# Substitutions at the interface between a nanobody and a bacterial nucleotidyl transferase domain

The target was a bacterial polymerase nucleotidyl transferase domain-containing protein.

Target sequence: MTPELARYLEEALGRLRAALDLEAIYLFGSHARGTADRRSDLDLLVVARTPLPPLERIGLVLELLQDAPLPVEAIVLTPEEFQERRDLPFLQGVLREAKPIYERGKAPT

Starting nanobody, numbered sequentially along the chain: QLQLVESGGGLVQAGGSMRLSCAASRNISNSIMGWHRQAPGKQRELVAKIGRISTSYADSVKGRFTISRDNTKNTVYLQMNSLKVEDTAVYYCAALDLETYDDYWGQGTQVTVSS

Modelled complex:
Amino acid sequence: MTPELARYLEEALGRLRAALDLEAIYLFGSHARGTADRRSDLDLLVVARTPLPPLERIGLVLELLQDAPLPVEAIVLTPEEFQERRDLPFLQGVLREAKPIYERGKAPT
Amino acid sequence: QLQLVESGGGLVQAGGSMRLSCAASRNISNSIMGWHRQAPGKQRELVAKIGRISTSYADSVKGRFTISRDNTKNTVYLQMNSLKVEDTAVYYCAALDLETYDDYWGQGTQVTVSS
Repeated sequence: MTPELARYLEEALGRLRAALDLEAIYLFGSHARGTADRRSDLDLLVVARTPLPPLERIGLVLELLQDAPLPVEAIVLTPEEFQERRDLPFLQGVLREAKPIYERGKAPT
Repeated sequence: QLQLVESGGGLVQAGGSMRLSCAASRNISNSIMGWHRQAPGKQRELVAKIGRISTSYADSVKGRFTISRDNTKNTVYLQMNSLKVEDTAVYYCAALDLETYDDYWGQGTQVTVSS
């Protein structure tokens, strides 16, 4: 991950925490694997408590991150959905490579 | 209900190419689509995925396989080049519905790469 992207993600975390009851954010895809190039999208898995329907949650996250230096894809789950669906084969593939960039209750460095 | 039907599999020599297709029974523009594979005695693994704007590949296929989608035809493709014997597997098309977070799976298509 480049220093510029890391700084952006710290700013993005602040916006997401202000707008959502945030439990966690994971990076996945090529950026999580360290294989990203200039064309690689930023893939985020966001876990947050929200009454919004799933597509509206994604819309909110993308709007908050509309100034990102590269395209953003997001999956947004509630904590209950995250626990219930983490064993689905599609999501297991995502989670196998995921790296946390925020988790509630863990000390930041 | 979303139904997924794979086609294009078969026998190919190592170094060859093959294109898989996955026809969906309804609109897939709000789904993350993917190709998974399962070789005999192995766990199913994600090979490639395509979201609304992003693609991702397993390290073992990066540079050789390309995923694409045509939302007007509700179809996803996997172009497989420089095939190796270790690519031999049943290939499954999958969808993660972003409205319900349910997943859907095709029946699979066999790909066999001979040396």

All structures and outcomes described here were predicted by computation, and none was measured in the laboratory.

## CDR3 and the target surface around F90

The first step, A94M in CDR3 of the binder, was predicted to destabilize the complex. Alanine had rested against target F90, whereas the methionine variant could not be placed reliably on the target. There may have been too little room for a longer side chain, and the starting design remained the parent.

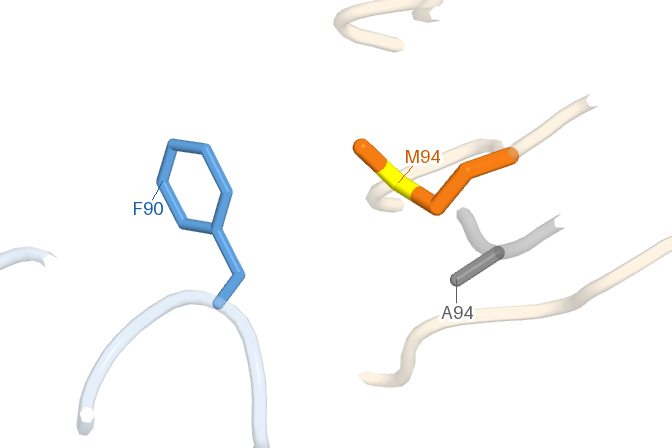
A94M beside target F90, with the old side chain in gray, the new one in orange and the target in blue. Dashes in these pictures mark polar contacts in a single prediction; a bond that most other predictions lack is treated as absent in the text.

D103E, also in CDR3, was predicted to be advantageous. Aspartate had reached only target L88. Glutamate added packing against target P89 and F90 and hydrogen bonds to the backbone of F90 and L91, while binder W105 also gained contact with F90. The extra methylene probably brought the carboxylate within reach of the amides exposed at the start of this helix. The variant became the parent.

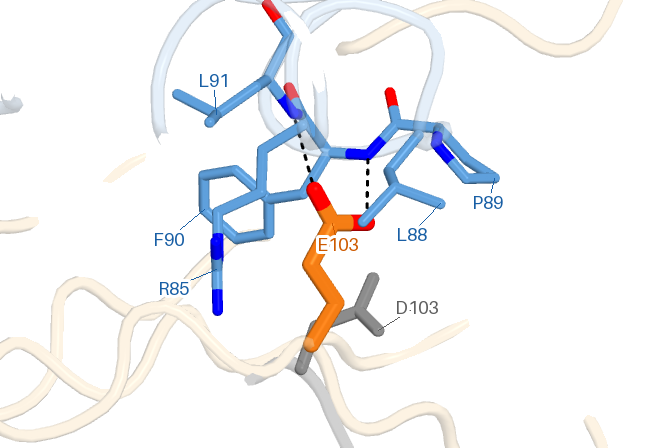
D103E with target R85, L88, P89, F90 and L91.

## The CDR loops and the target's hydrophobic and charged patches

In CDR2, K49Q produced a large predicted loss. Lysine had lain against target F28 and formed a salt bridge with E97, despite the nearby positive charge of target R33. Glutamine gave up both interactions and touched target F90 instead. Although binder S56 gained a hydrogen bond to R33, this apparently could not replace the charge pair, and lysine was retained.

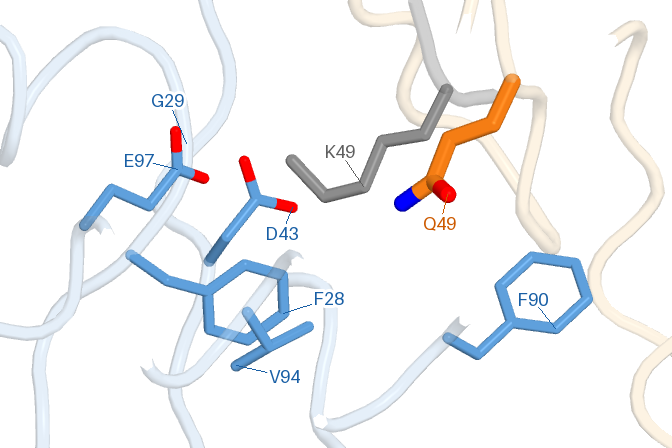
K49Q among target F28, F90, V94 and E97.

The CDR1 substitution I32N was predicted to be severely damaging. Isoleucine had spanned target I75 and F90, but asparagine met only F90. Elsewhere, binder Y101 lost contact with target E81 and binder W105 with F90, although two hydrogen bonds appeared in CDR2. A polar amide was probably a poor match for this hydrophobic surface, and the parent was unchanged.

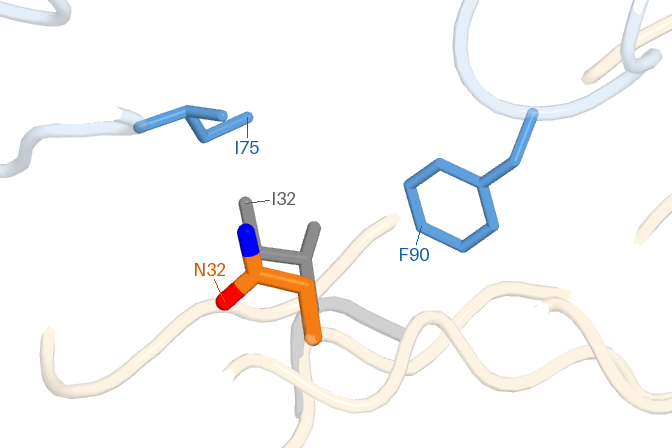
I32N beside target I75 and F90.

The next step, Y101F in CDR3, was predicted to stabilize the complex. The ring stayed against target P54, L77, E81 and R85, and the backbone hydrogen bond to R85 persisted. Packing against target I75 and V76 disappeared, as did the hydrogen bond to the V76 backbone. Meanwhile, binder L98 gained contact with I75, and binder S56 bonded to target R33. The hydroxyl may have contributed less than it cost to bury. Phenylalanine was carried forward.

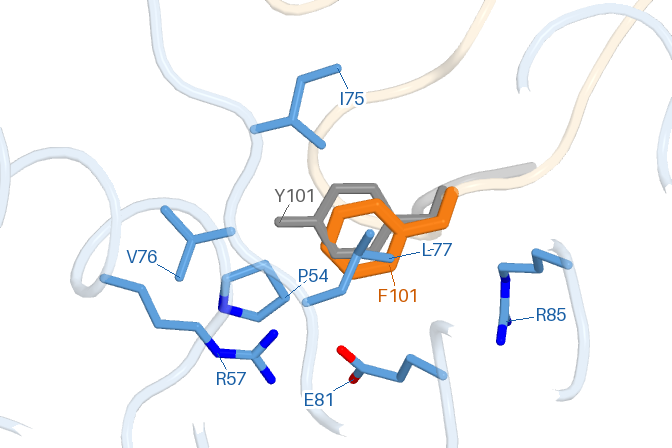
Y101F with target P54, I75, V76, L77, E81 and R85.

S56Q in CDR2 gave a predicted loss. Serine's hydrogen bond to target R33 was exchanged for packing against target G29, and a salt bridge appeared between binder D102 and target R85. The longer, neutral side chain seemed less suited to engaging R33, so serine stayed in the parent.

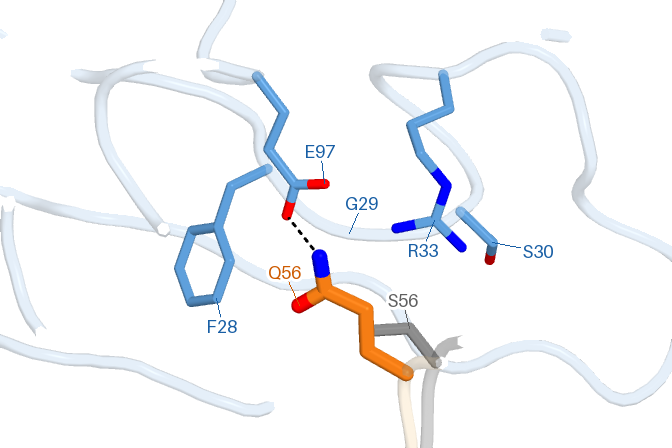
S56Q near target G29, S30 and R33.

M33F in CDR1 was predicted to be tolerated, with essentially no change from the parent. Methionine and phenylalanine both only grazed target F90, although binder L96 gained contact with target L91. The position was probably too peripheral for an aromatic ring to add much, and the substitution was not adopted.

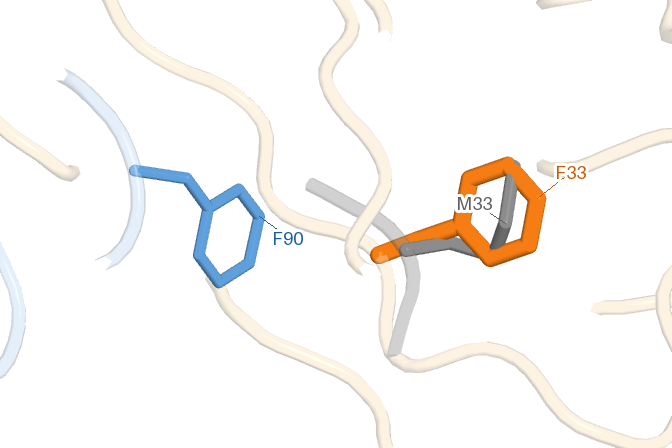
M33F beside target F90.

Back in CDR2, K49R brought a predicted gain. In this parent, lysine lay against target F28 without a salt bridge. Arginine traded that packing for a salt bridge with target E97, while also approaching the like-charged target R33, and binder D102 paired with target R85. Together with K49Q, this suggested a preference for a positive group able to reach E97. Arginine entered the parent.

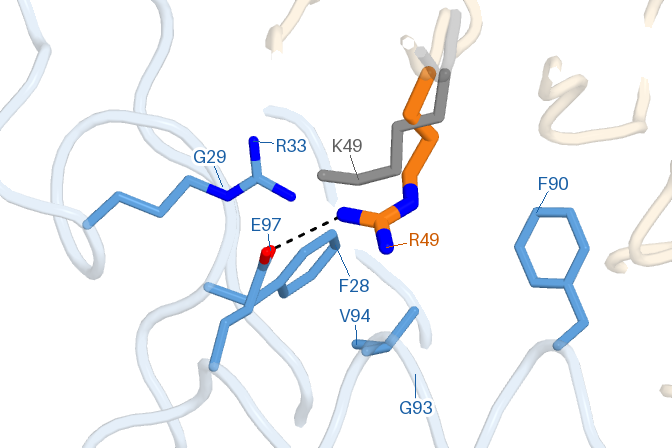
K49R among target F28, R33, F90 and E97.

## The target strand around E73 and the neighboring R33 site

I53R in CDR2 was predicted to be damaging. Isoleucine had covered target P71 while its backbone bonded to target E73. Arginine merely brushed target D41 and E73, and the adjacent binder S54 also lost its backbone bond to E73. Hydrophobic packing may therefore have helped to hold this segment against the target strand. Isoleucine was kept.

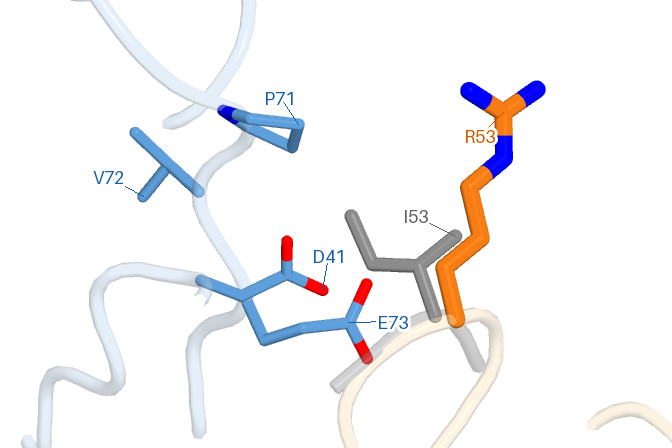
I53R with target D41, P71, V72 and E73.

At the adjacent position, S54I was predicted to destabilize the complex greatly. Serine had made backbone hydrogen bonds to target D41 and E73, and further hydrogen bonds to D43 and E73. Isoleucine contacted target D41, P71, V72 and E73 but preserved none of those bonds. A branched, nonpolar side chain was probably incompatible with this close polar network, and it was not retained.

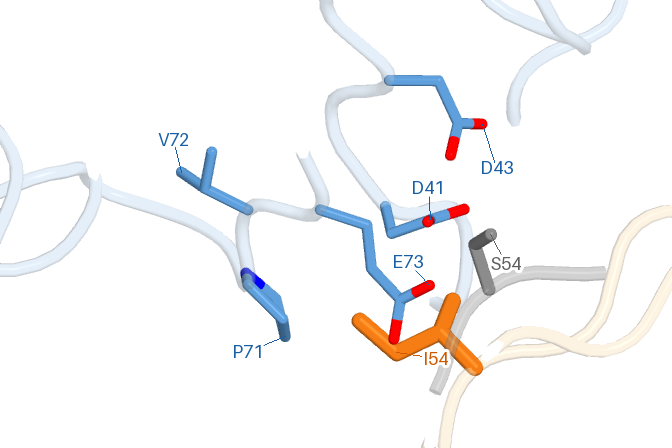
S54I among target D41, D43, P71, V72 and E73.

S56G, further along CDR2, led to a large predicted loss. Serine had made only glancing contact with target G29, S30 and R33 in this parent, yet the glycine variant had no dependable binding orientation. Such light contacts did not explain the size of the effect, though added backbone flexibility may have contributed. The parent stood.

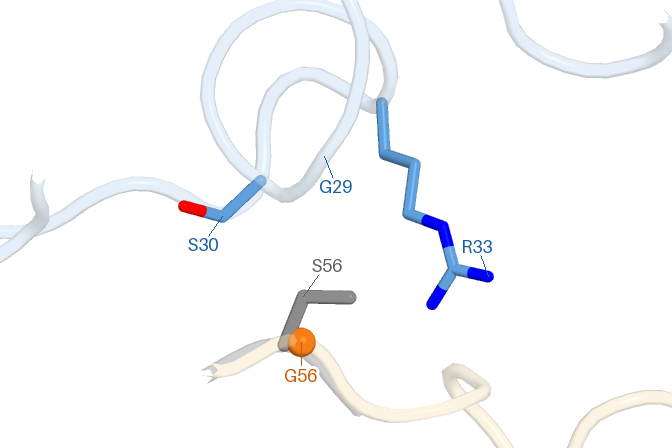
S56G superimposed on the parent's pose, with target G29, S30 and R33.

In CDR1, I32S was predicted to be strongly damaging. It removed the side chain that had bridged target I75 and F90, and no reliable complex emerged. As with asparagine, the likely cause was the loss of hydrophobic bulk between these two residues, and isoleucine remained.

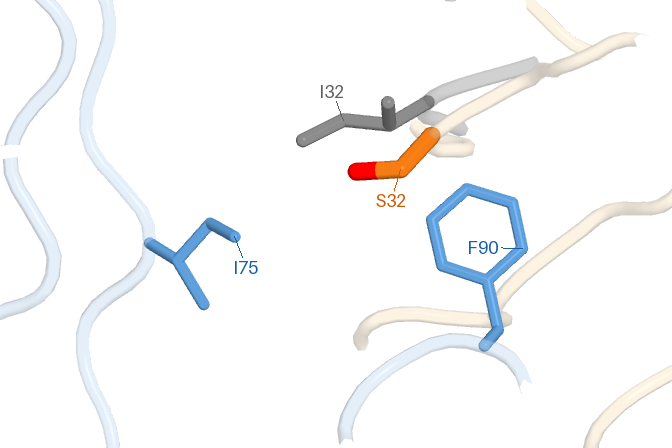
I32S superimposed on the parent's pose, with target I75 and F90.

The following step, G51P in CDR2, was predicted to destabilize the complex. Proline packed against target E73, which glycine had scarcely reached, but the salt bridge between binder D102 and target R85 was lost. The local contacts offered no clear explanation, although proline may have restricted a backbone shape available to glycine. The substitution was set aside.

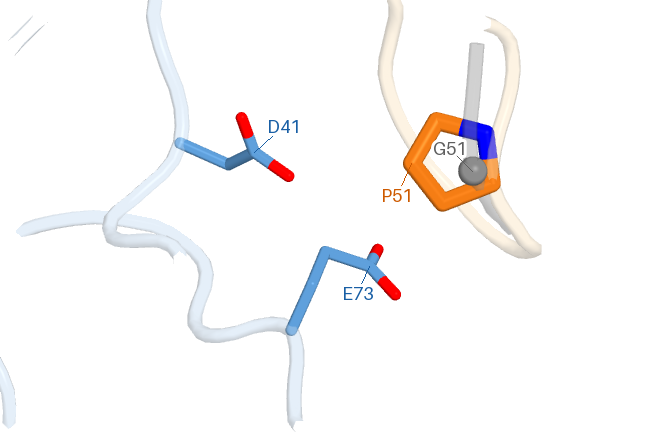
G51P near target D41 and E73.

S56D in CDR2 was predicted to be advantageous. Where serine had only skimmed the surface, aspartate lay against target G29, accepted a hydrogen bond from the S30 backbone and formed a salt bridge with R33. These interactions apparently outweighed both its proximity to the acidic target residues D43 and E97 and the loss of binder D102's bridge to target R85. This variant became the parent.

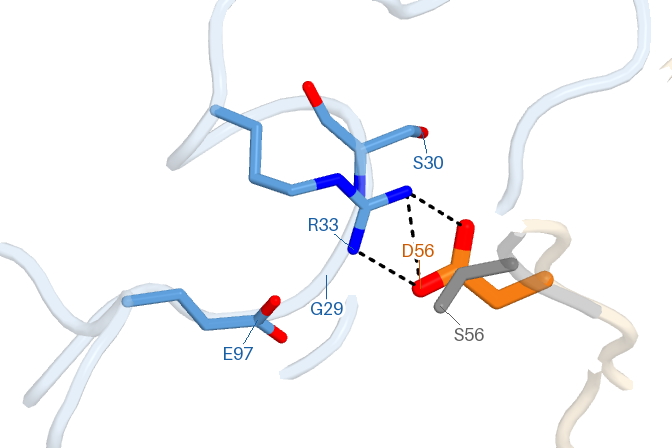
S56D with target G29, S30, R33 and E97.

S54K, in the same loop, resulted in a predicted loss. Lysine touched target D41 and P71 but lacked serine's backbone and side-chain hydrogen bonds to target E73. Binder I53 also lost its contact with P71, and binder T55 its backbone bond to D41. Even among acidic residues, a positive charge seemed unable to make up for the disturbed fit, so serine was kept.

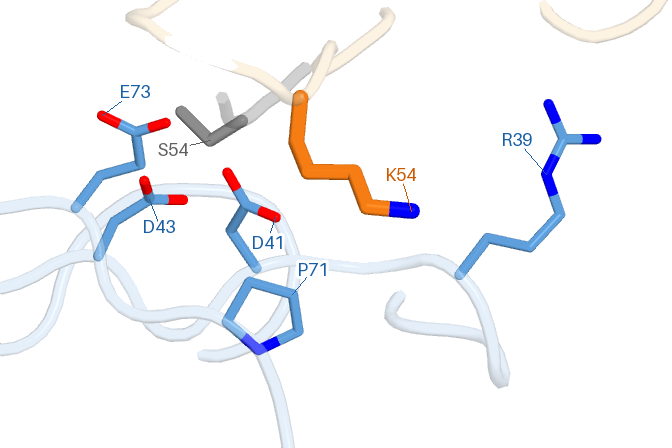
S54K among target D41, D43, P71 and E73.

S54Y was predicted to be damaging. Tyrosine lay against target D41, P71 and E73 without either hydrogen bond to E73, and binder I53 and T55 lost the same contacts as with lysine. Three chemically different, larger replacements had thus each broken these bonds, suggesting that serine's small size and hydroxyl suited the site. The parent was unchanged.

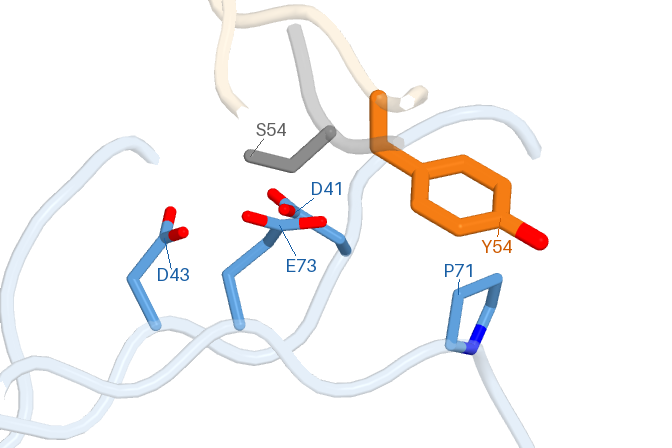
S54Y among target D41, D43, P71 and E73.

## The interface as a whole

The best design combined K49R, S56D, Y101F and D103E, which together gave a large predicted gain over the starting nanobody.

Its sequence was: QLQLVESGGGLVQAGGSMRLSCAASRNISNSIMGWHRQAPGKQRELVARIGRISTDYADSVKGRFTISRDNTKNTVYLQMNSLKVEDTAVYYCAALDLETFDEYWGQGTQVTVSS

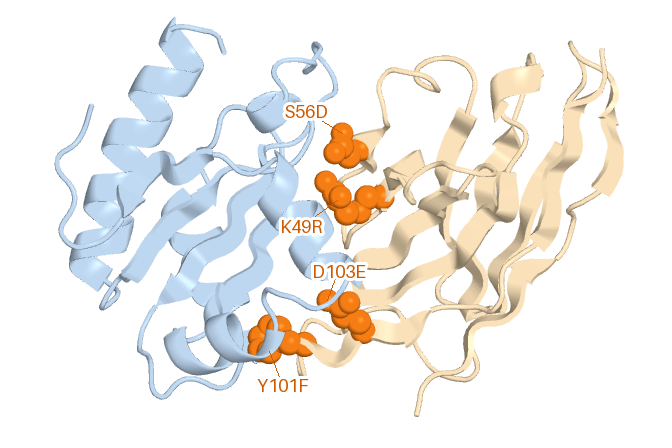
The whole final complex, with the target in pale blue, the binder in pale orange and the side chains that differ from the start as orange spheres.

The predictions favored a binder that covered the target's hydrophobic surface and placed charged groups precisely around it. Binder I32 spanned target I75 and F90, with binder A94, L96, L98 and W105 extending the nonpolar contact. At binder position 101, an aromatic ring without a hydroxyl was preferred against target P54, L77, E81 and R85. The favored charges were glutamate at binder position 103 for the backbone of target F90 and L91, arginine at 49 for target E97, and aspartate at 56 for target S30 and R33. Along the target strand, isoleucine at binder position 53 and serine at 54 were favored, probably because they preserved the backbone hydrogen bonds to E73.

The predictions argued most strongly against a polar residue at binder position 32, neutral glutamine at 49, isoleucine at 54 and glycine at 56. They also disfavored proline at 51, arginine at 53, lysine or tyrosine at 54, glutamine at 56 and methionine at 94. In CDR2 especially, they favored keeping hydrogen bonds and salt bridges over exchanging them for new packing.